Interviewer: The target is a UDP binding domain-containing protein from an unclassified Streptomyces, possibly just one domain of it: MVDLAREQVGGNLGGQRITIWGAAFKPDTDDIRDSPALVVAQRLHELGASVTVTDPQALDNARKLHPELDYVDDPIAAVQDADLLLHLTEWPQFSHVDPHRLAARTAIPRVVDGRGTLDPVTWREAGWTFCVLGRP

The starting design is a 90-residue minibinder: HGEEEEEEEEEERFSRRFRLMILAIMVLFELAELRRERREVREEGEGEEEEREIEEEMEEIARWAIEMFDENGMERALRLILEMYREFRQ

Structure prediction before any mutation:
């Protein structure tokens, strides 16, 4: 089955719109050195995805380092027509966003919480397919 | 008649591809976290043992990625993961 998928699909992320919540390596800084969020953003873009990044403080720094990505200041606007949301820097501002309003903006309300700080019950009740990366 | 079967097969492949994409994202994120942790250990002057433990964990993740993604036809993602692992090991 895997070999058939290789032959037929071509293995691309083209057409996927992915929004990343986070650019700083941790909250309360504009520092992007060794940022896991930006590593993921860059690699997904290399695989063909359309990647949009939002962060409360680090977008100017991120834009300088990765001018090929799209950047949006407002985390709600950033998910417009998104197929997947990745929560990768645990800013409190992100956990305060209303997931019902957010789901209405997406094309497909799917979220991966890489930091374990979003509430799965609240997000699932708002209609999200919710996944937490790793343990904690 | 065949269009319905082709659409169901495409939906299955899309769902499996999506799950594999999530796993690839997990691997990328974990490797990047380990690089950040190693830099912090180096800057604090912590012991050689802690750096070695982090590097061993990177290697274990790279081995797991080879097994997971080579068998599931994710060659581009695997290549990027291995390139990143080699870069981060330096």
């Amino acid at each position: 089955m895997v070999d058939l998928a290789r032959e037929q699909v071509g293995g691309n992320l083209g057409g996927q719109r992915i929004t990343i919540w986070g650019a700083a390596f941790k909250p309360d800084t504009d520092d992007i050195r060794d940022s896991p969020a930006l590593v993921v953003a860059q690699r997904l873009h290399e695989l063909g995805a359309s990647v949009t990044v939002t962060d409360p403080q680090a977008l100017d720094n991120a834009r300088k380092l990765h001018p090929e990505l799209d950047y949006v200041d407002d985390p709600i606007a950033a998910v417009q027509d998104a197929d997947l949301l990745l929560h990768l820097t645990e800013w409190p501002q992100f956990s305060h966003v209303d997931p019902h309003r957010l789901a209405a903006r997406t094309a497909i309300p799917r979220v991966v919480d890489g930091r374990g700080t979003l509430d799965p019950v609240t997000w699932r009740e708002a209609g999200w397919t919710f996944c937490v990366l790793g343990r904690p | 008649h065949g269009e319905e079967e082709e659409e169901e097969e495409e939906e299955e492949r899309f769902s499996r591809r999506f799950r594999l994409m999530i796993l690839a994202i997990m691997v990328l994120f974990e490797l990047a976290e380990l690089r950040r942790e190693r830099r912090e250990v180096r800057e604090e002057g912590e012991g050689e043992e802690e750096e070695r433990e982090i590097e061993e964990e990177m290697e274990e993740i790279a081995r797991w990625a080879i097994e997971m993604f080579d068998e599931n036809g994710m060659e581009r993602a695997l290549r990027l993961i291995l390139e990143m692992y080699r870069e981060f090991r330096q």

Where do they meet?

Designer: The binder's first helix lies across a hydrophobic surface formed by the target's helical P36, V40 and L44, strand residues L84, L86 and V112, and nearby loops carrying the charged D34 and R115. Its third helix sits against target R43, E46 and L47. All structures and effects on binding here are computed, not measured.

Interviewer: Each trial builds on the incumbent, the best design so far. How do M21L and L80I together change binding?

Designer: They are predicted to boost it, and the pair becomes the incumbent. On the first helix, L21 keeps methionine's contact with target L13 and adds L84. On the third, I80 retains target E46 and L47 and also reaches R43. Branched hydrophobic side chains may fit these spots more snugly, though I can't divide the credit.

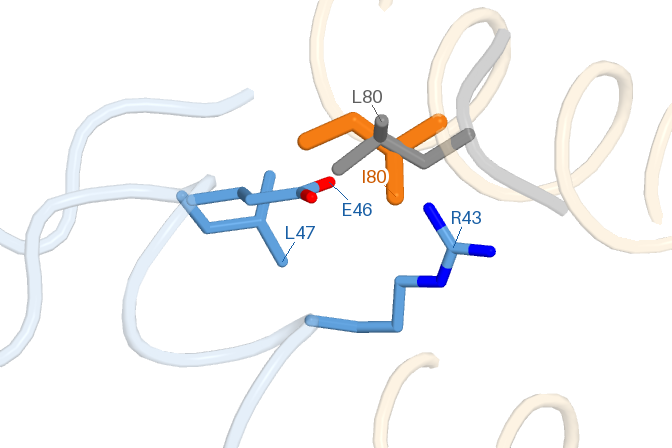
L80I beside target R43, E46 and L47, with the old side chain gray, the new one orange and target residues blue. Here and below, any dashes link polar atoms that lie close in one sampled model; the text counts only contacts that most of the models share.

Interviewer: How would E33M, on the first helix, change engagement with the target?

Designer: It greatly weakens predicted engagement. E33 rests on target P36 and forms a salt bridge with R115. Methionine touches both but has no charge to offer the arginine. The binder shifts, gaining some hydrophobic contacts while its R35 loses a salt bridge to target D34. I infer that the glutamate helps hold the helix in position.

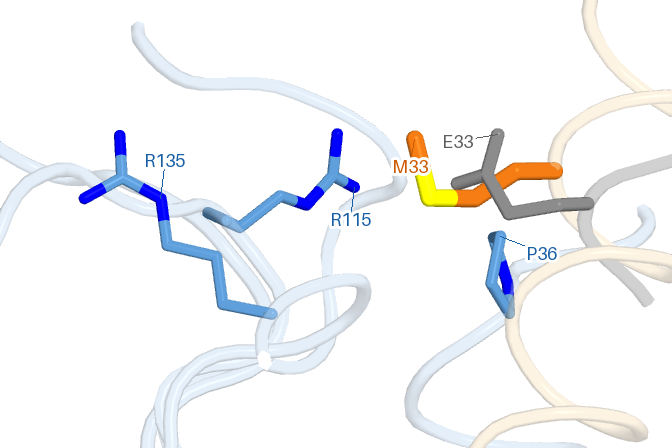
E33M with target P36, R115 and R135.

Interviewer: Is R39K, further along that helix, affinity-enhancing, affinity-reducing or neutral?

Designer: Affinity-reducing, by prediction. Binder R39 lies against target D34, forms a salt bridge with it, and hydrogen-bonds to the backbone of target R33. Lysine keeps only the salt bridge. Charge alone seems insufficient: arginine's broad guanidinium group can serve several partners at once.

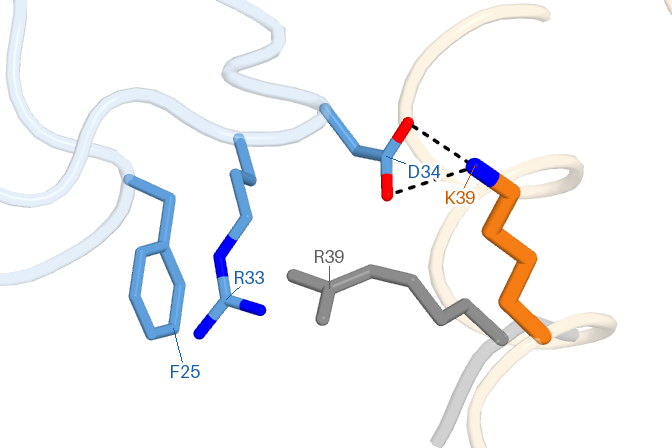
R39K with target F25, R33 and D34.

Interviewer: Say we put in E40F next door. Gain, loss or no real change?

Designer: No real change is predicted, so we keep the incumbent. The glutamate only grazes target F25, whereas phenylalanine packs against it. Binder R36 also gains a hydrogen bond to that residue's backbone, and R39 a salt bridge to target D31. These additions bring no evident benefit, and the contacts don't say why.

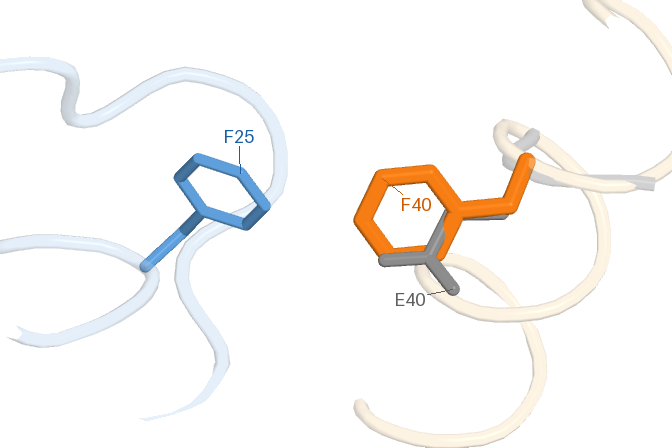
E40F beside target F25.

Interviewer: What does I80F do to binding?

Designer: It sharply erodes predicted binding. Isoleucine touches target R43, E46 and L47, but phenylalanine keeps only L47. Nearby, binder R76 loses its hydrogen bond to the E46 backbone and its contact with L47. The ring is probably too bulky to let the third helix sit close.

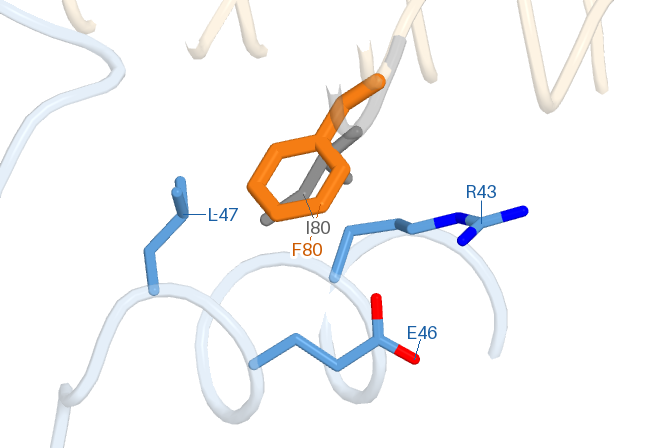
I80F with target R43, E46 and L47.

Interviewer: How would I25M with E33F affect engagement?

Designer: The modelled engagement is much weaker. On the first helix, I25 contacts target L44 and L86, while methionine trades L86 for R43. F33 touches target F25, P36 and R115 but cannot form the salt bridge. The binder shifts, and its third helix loses contacts with target E46 and L47. This echoes E33M, though either mutation could contribute.

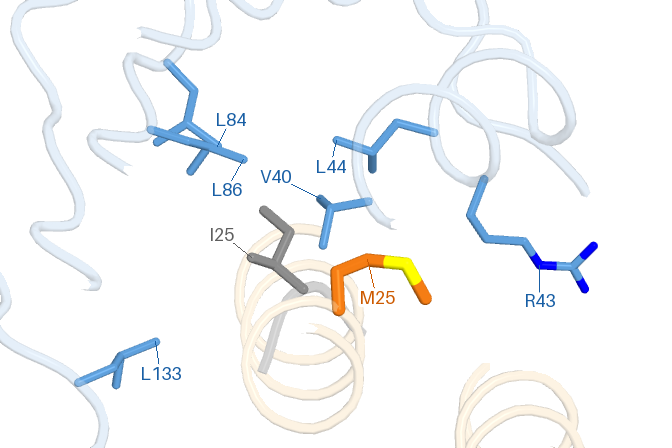
I25M among target V40, R43, L44, L84, L86 and L133.

Interviewer: How would you categorise R17V with A32P?

Designer: As strongly affinity-reducing in the prediction, which no longer places the binder reliably. R17 has no stable target contact in the incumbent, whereas A32 nestles against target P36 and V39. Proline lacks the backbone NH that a helix needs, so it could distort the first helix right at the interface. That is an inference, since valine, itself a modest helix former, arrives with it.

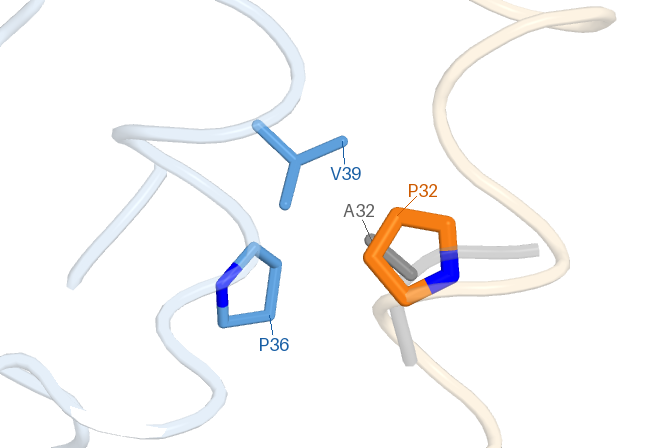
A32P with target P36 and V39.

Interviewer: Suppose we combine F29W and I80Y. Gain or loss?

Designer: A large predicted loss. F29, on the first helix, occupies a pocket lined by target P36, V40, L88, G114, R115 and L133. Tryptophan here keeps all but G114 and L133. Y80 holds only target L47, and binder R76 loses the same contacts as with I80F. That resemblance points to the ring at 80 and leaves tryptophan's own effect unsettled.

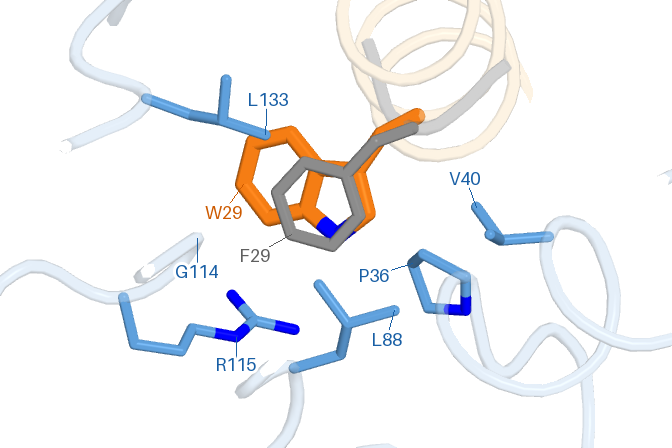
F29W among target P36, V40, L88, G114, R115 and L133.

Interviewer: How do F29Y and R36N change binding?

Designer: They erode it, according to the prediction. Tyrosine stays in the pocket and hydrogen-bonds to target R115, but loses L133. Two turns along, binder R36 spreads over target F25, D34 and P36. The shorter asparagine keeps only D34, adding a hydrogen bond to its backbone. The new polar bonds may not repay the lost packing, even with R36's positive charge gone from beside R115.

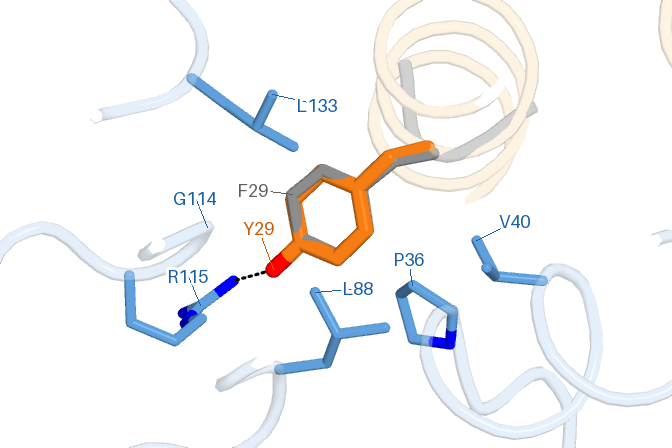
F29Y among target P36, V40, L88, G114, R115 and L133.

Interviewer: What would A32Y with M74Q do to engagement?

Designer: Predicted engagement falls steeply, and no trustworthy bound arrangement emerges. In the incumbent, A32 sits against target P36 and V39, and M74, in a binder loop, touches target G10. I suspect tyrosine is too large for alanine's space, but this pair cannot separate the two mutations.

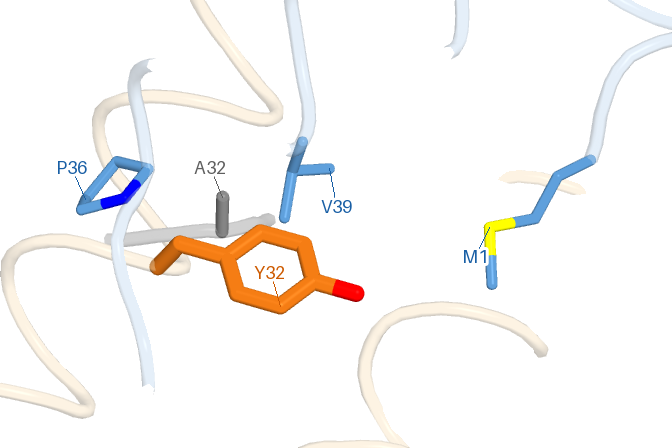
A32Y with target M1, P36 and V39.

Interviewer: Where does E57D, on the second helix, fall for affinity?

Designer: It is predicted to be strongly affinity-reducing. E57 touches P136 at the target's C-terminus. Aspartate, one methylene shorter, makes no lasting contact, the binder shifts, and its I80 loses target E46. Reach may matter, or aspartate's poorer helix propensity, but one lost contact hardly explains so large an effect.

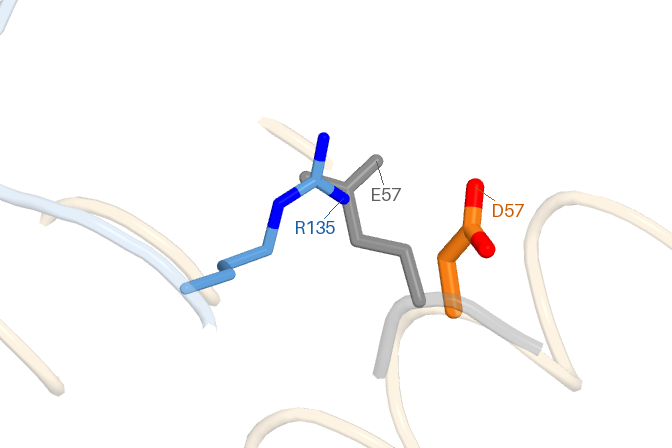
E57D near target R135, with the old binder laid onto the new pose.

Interviewer: Say we make M26L and E75I. Gain, loss or neither?

Designer: A predicted loss. On the first helix, leucine touches target L133 just as methionine does. On the third, isoleucine removes a negative charge near target E7 and makes no consistent contact itself. Relieving that repulsion might be expected to help, so the contacts don't explain this result.

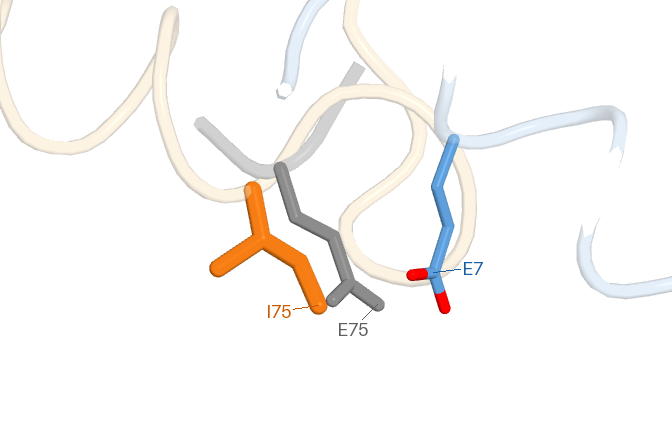
E75I near target E7.

Interviewer: How does binding respond to F29W paired with M84T?

Designer: It gets a predicted boost, and both mutations enter the incumbent. This time W29 keeps all of phenylalanine's pocket contacts, including target G114 and L133. On the third helix, M84 simply lies against target R43, whereas threonine's hydroxyl can make the hydrogen bond that now appears. Either could supply the gain. The pocket seems to accept tryptophan, which strengthens the case against I80Y earlier.

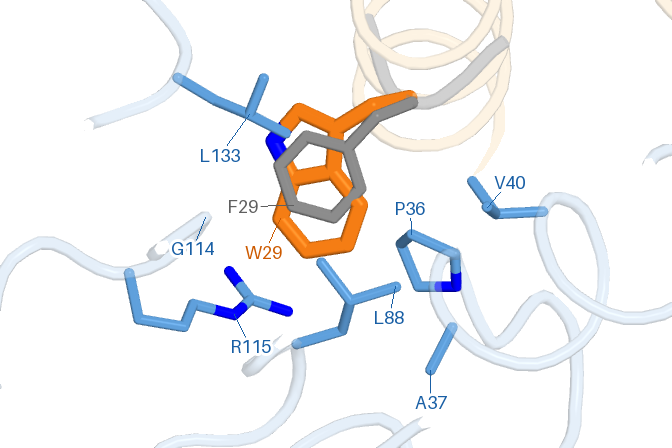
F29W among target P36, A37, V40, L88, G114, R115 and L133.

Interviewer: Would F18D with L21I strengthen or weaken engagement?

Designer: They leave predicted engagement about the same, and neither is kept. F18, on the first helix, packs against target L84 and R110, while aspartate forms a salt bridge with R110 instead. I21 touches target L13, as L21 does in the incumbent, and binder F14 picks up target T129. Charge pairing may be compensating for lost aromatic packing.

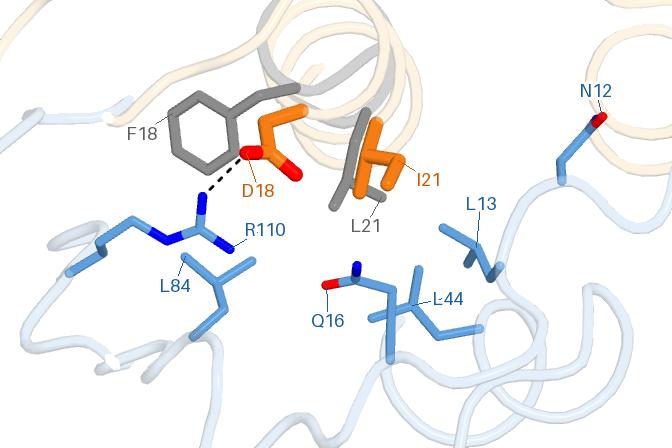
L21I and F18D with target N12, L13, Q16, L44, L84 and R110.

Interviewer: Which category fits E33R with E87W?

Designer: Affinity-reducing, as modelled. Two salt bridges disappear: binder E33 with target R115 and, on the third helix, binder E87 with target R43. The new arginine only brushes target P36, and the tryptophan scarcely reaches R43. The result fits a need for negative charge at 33, without isolating it.

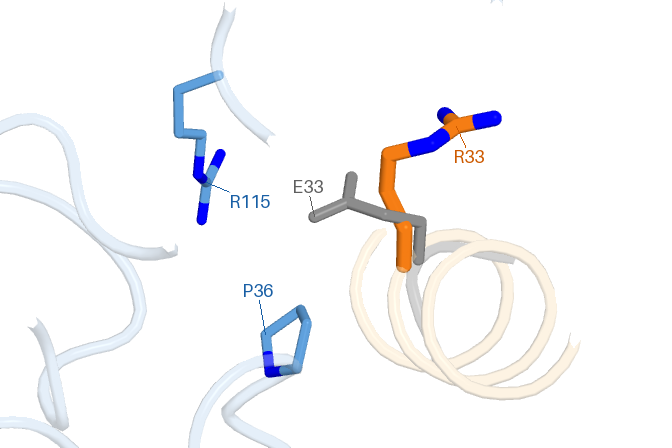
E33R with target P36 and R115.

Interviewer: Suppose we introduce A24F on the first helix. Gain, loss or no real change?

Designer: A predicted gain, and it joins the incumbent. Alanine makes no steady contact with the target, while phenylalanine reaches target R43, L44 and L47. The ring probably fills vacant space against two leucines and the hydrocarbon part of the arginine. As a lone mutation, it can take the credit.

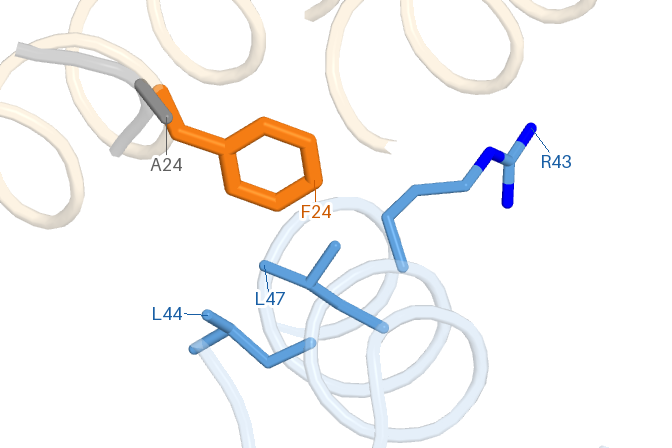
A24F with target R43, L44 and L47.

Interviewer: How do R13Y and L20W, earlier on that helix, change binding?

Designer: They leave predicted binding essentially as is, so the incumbent stands. Neither arginine nor tyrosine at 13 settles against the target. At 20, leucine touches target L13 and tryptophan touches V9 instead. Binder F14 gains target R110, while binder R36 loses its packing on D34. It looks like an even exchange of contacts.

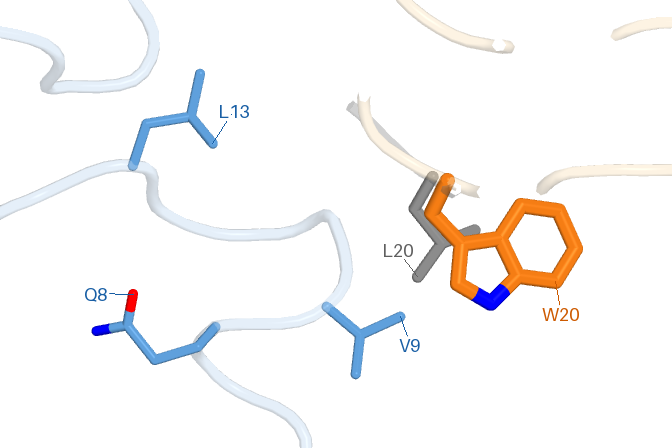
L20W with target Q8, V9 and L13.

Interviewer: How would E87D alter engagement?

Designer: Predicted engagement hardly moves, and we retain glutamate. The shorter aspartate loses the salt bridge to target R43 and makes only marginal contact. That bridge therefore seems dispensable, perhaps because other binder residues already hold R43. It also makes E33R the likelier cause of the loss seen with E87W.

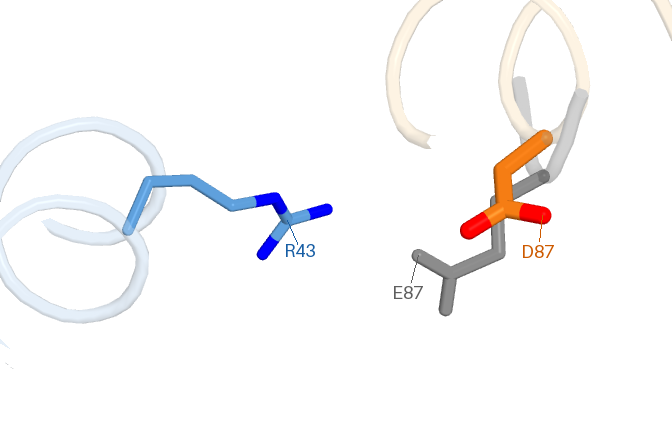
E87D beside target R43.

Interviewer: And M74Q alone: enhancing, reducing or neutral?

Designer: Affinity-neutral in the prediction, and it isn't adopted. In this incumbent the loop methionine only skims target V9, and glutamine has no regular partner. Such tolerance suggests that A32Y caused the earlier collapse, although the surrounding design has changed since.

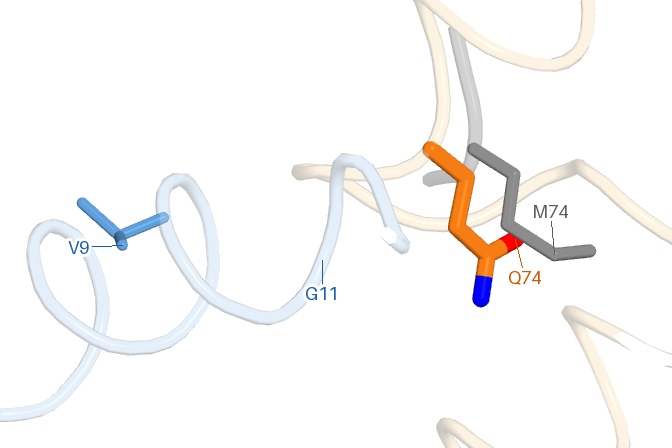
M74Q with target V9 and G11.

Interviewer: Which design comes out best overall?

Designer: The one carrying M21L, A24F, F29W, L80I and M84T, with a confidently modelled interface and far better predicted binding than the start: HGEEEEEEEEEERFSRRFRLLILFIMVLWELAELRRERREVREEGEGEEEEREIEEEMEEIARWAIEMFDENGMERALRIILETYREFRQ

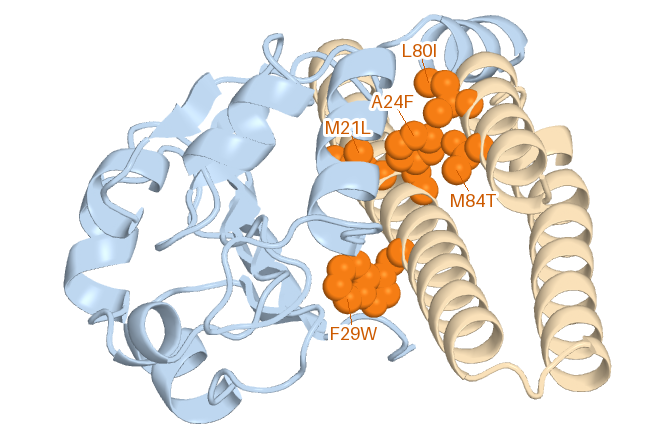
The final complex, with the target pale blue, the binder pale orange and side chains that differ from the start as orange spheres.

Interviewer: So what does this target want from a binder?

Designer: The predictions favor a first helix with hydrophobic side chains sized to their spaces. That means phenylalanine at 24 against target R43, L44 and L47, and phenylalanine or tryptophan at 29 in the pocket by P36, V40 and L88. The best design also keeps isoleucine at 25 and a small alanine at 32. Beyond them, the predictions favor glutamate at 33 for target R115 and arginine at 39 for D34, with arginine retained at 36.

On the third helix they favor a compact aliphatic residue at 80, and threonine at 84 fits well beside target R43. On the second, glutamate should stay at 57. Binder positions 13, 18, 20, 40, 74 and 87 look more forgiving.

What they disfavor is a ring at 80, lysine at 39, aspartate at 57, losing the negative charge at 33 and, on evidence from paired mutations, proline or bulk at 32.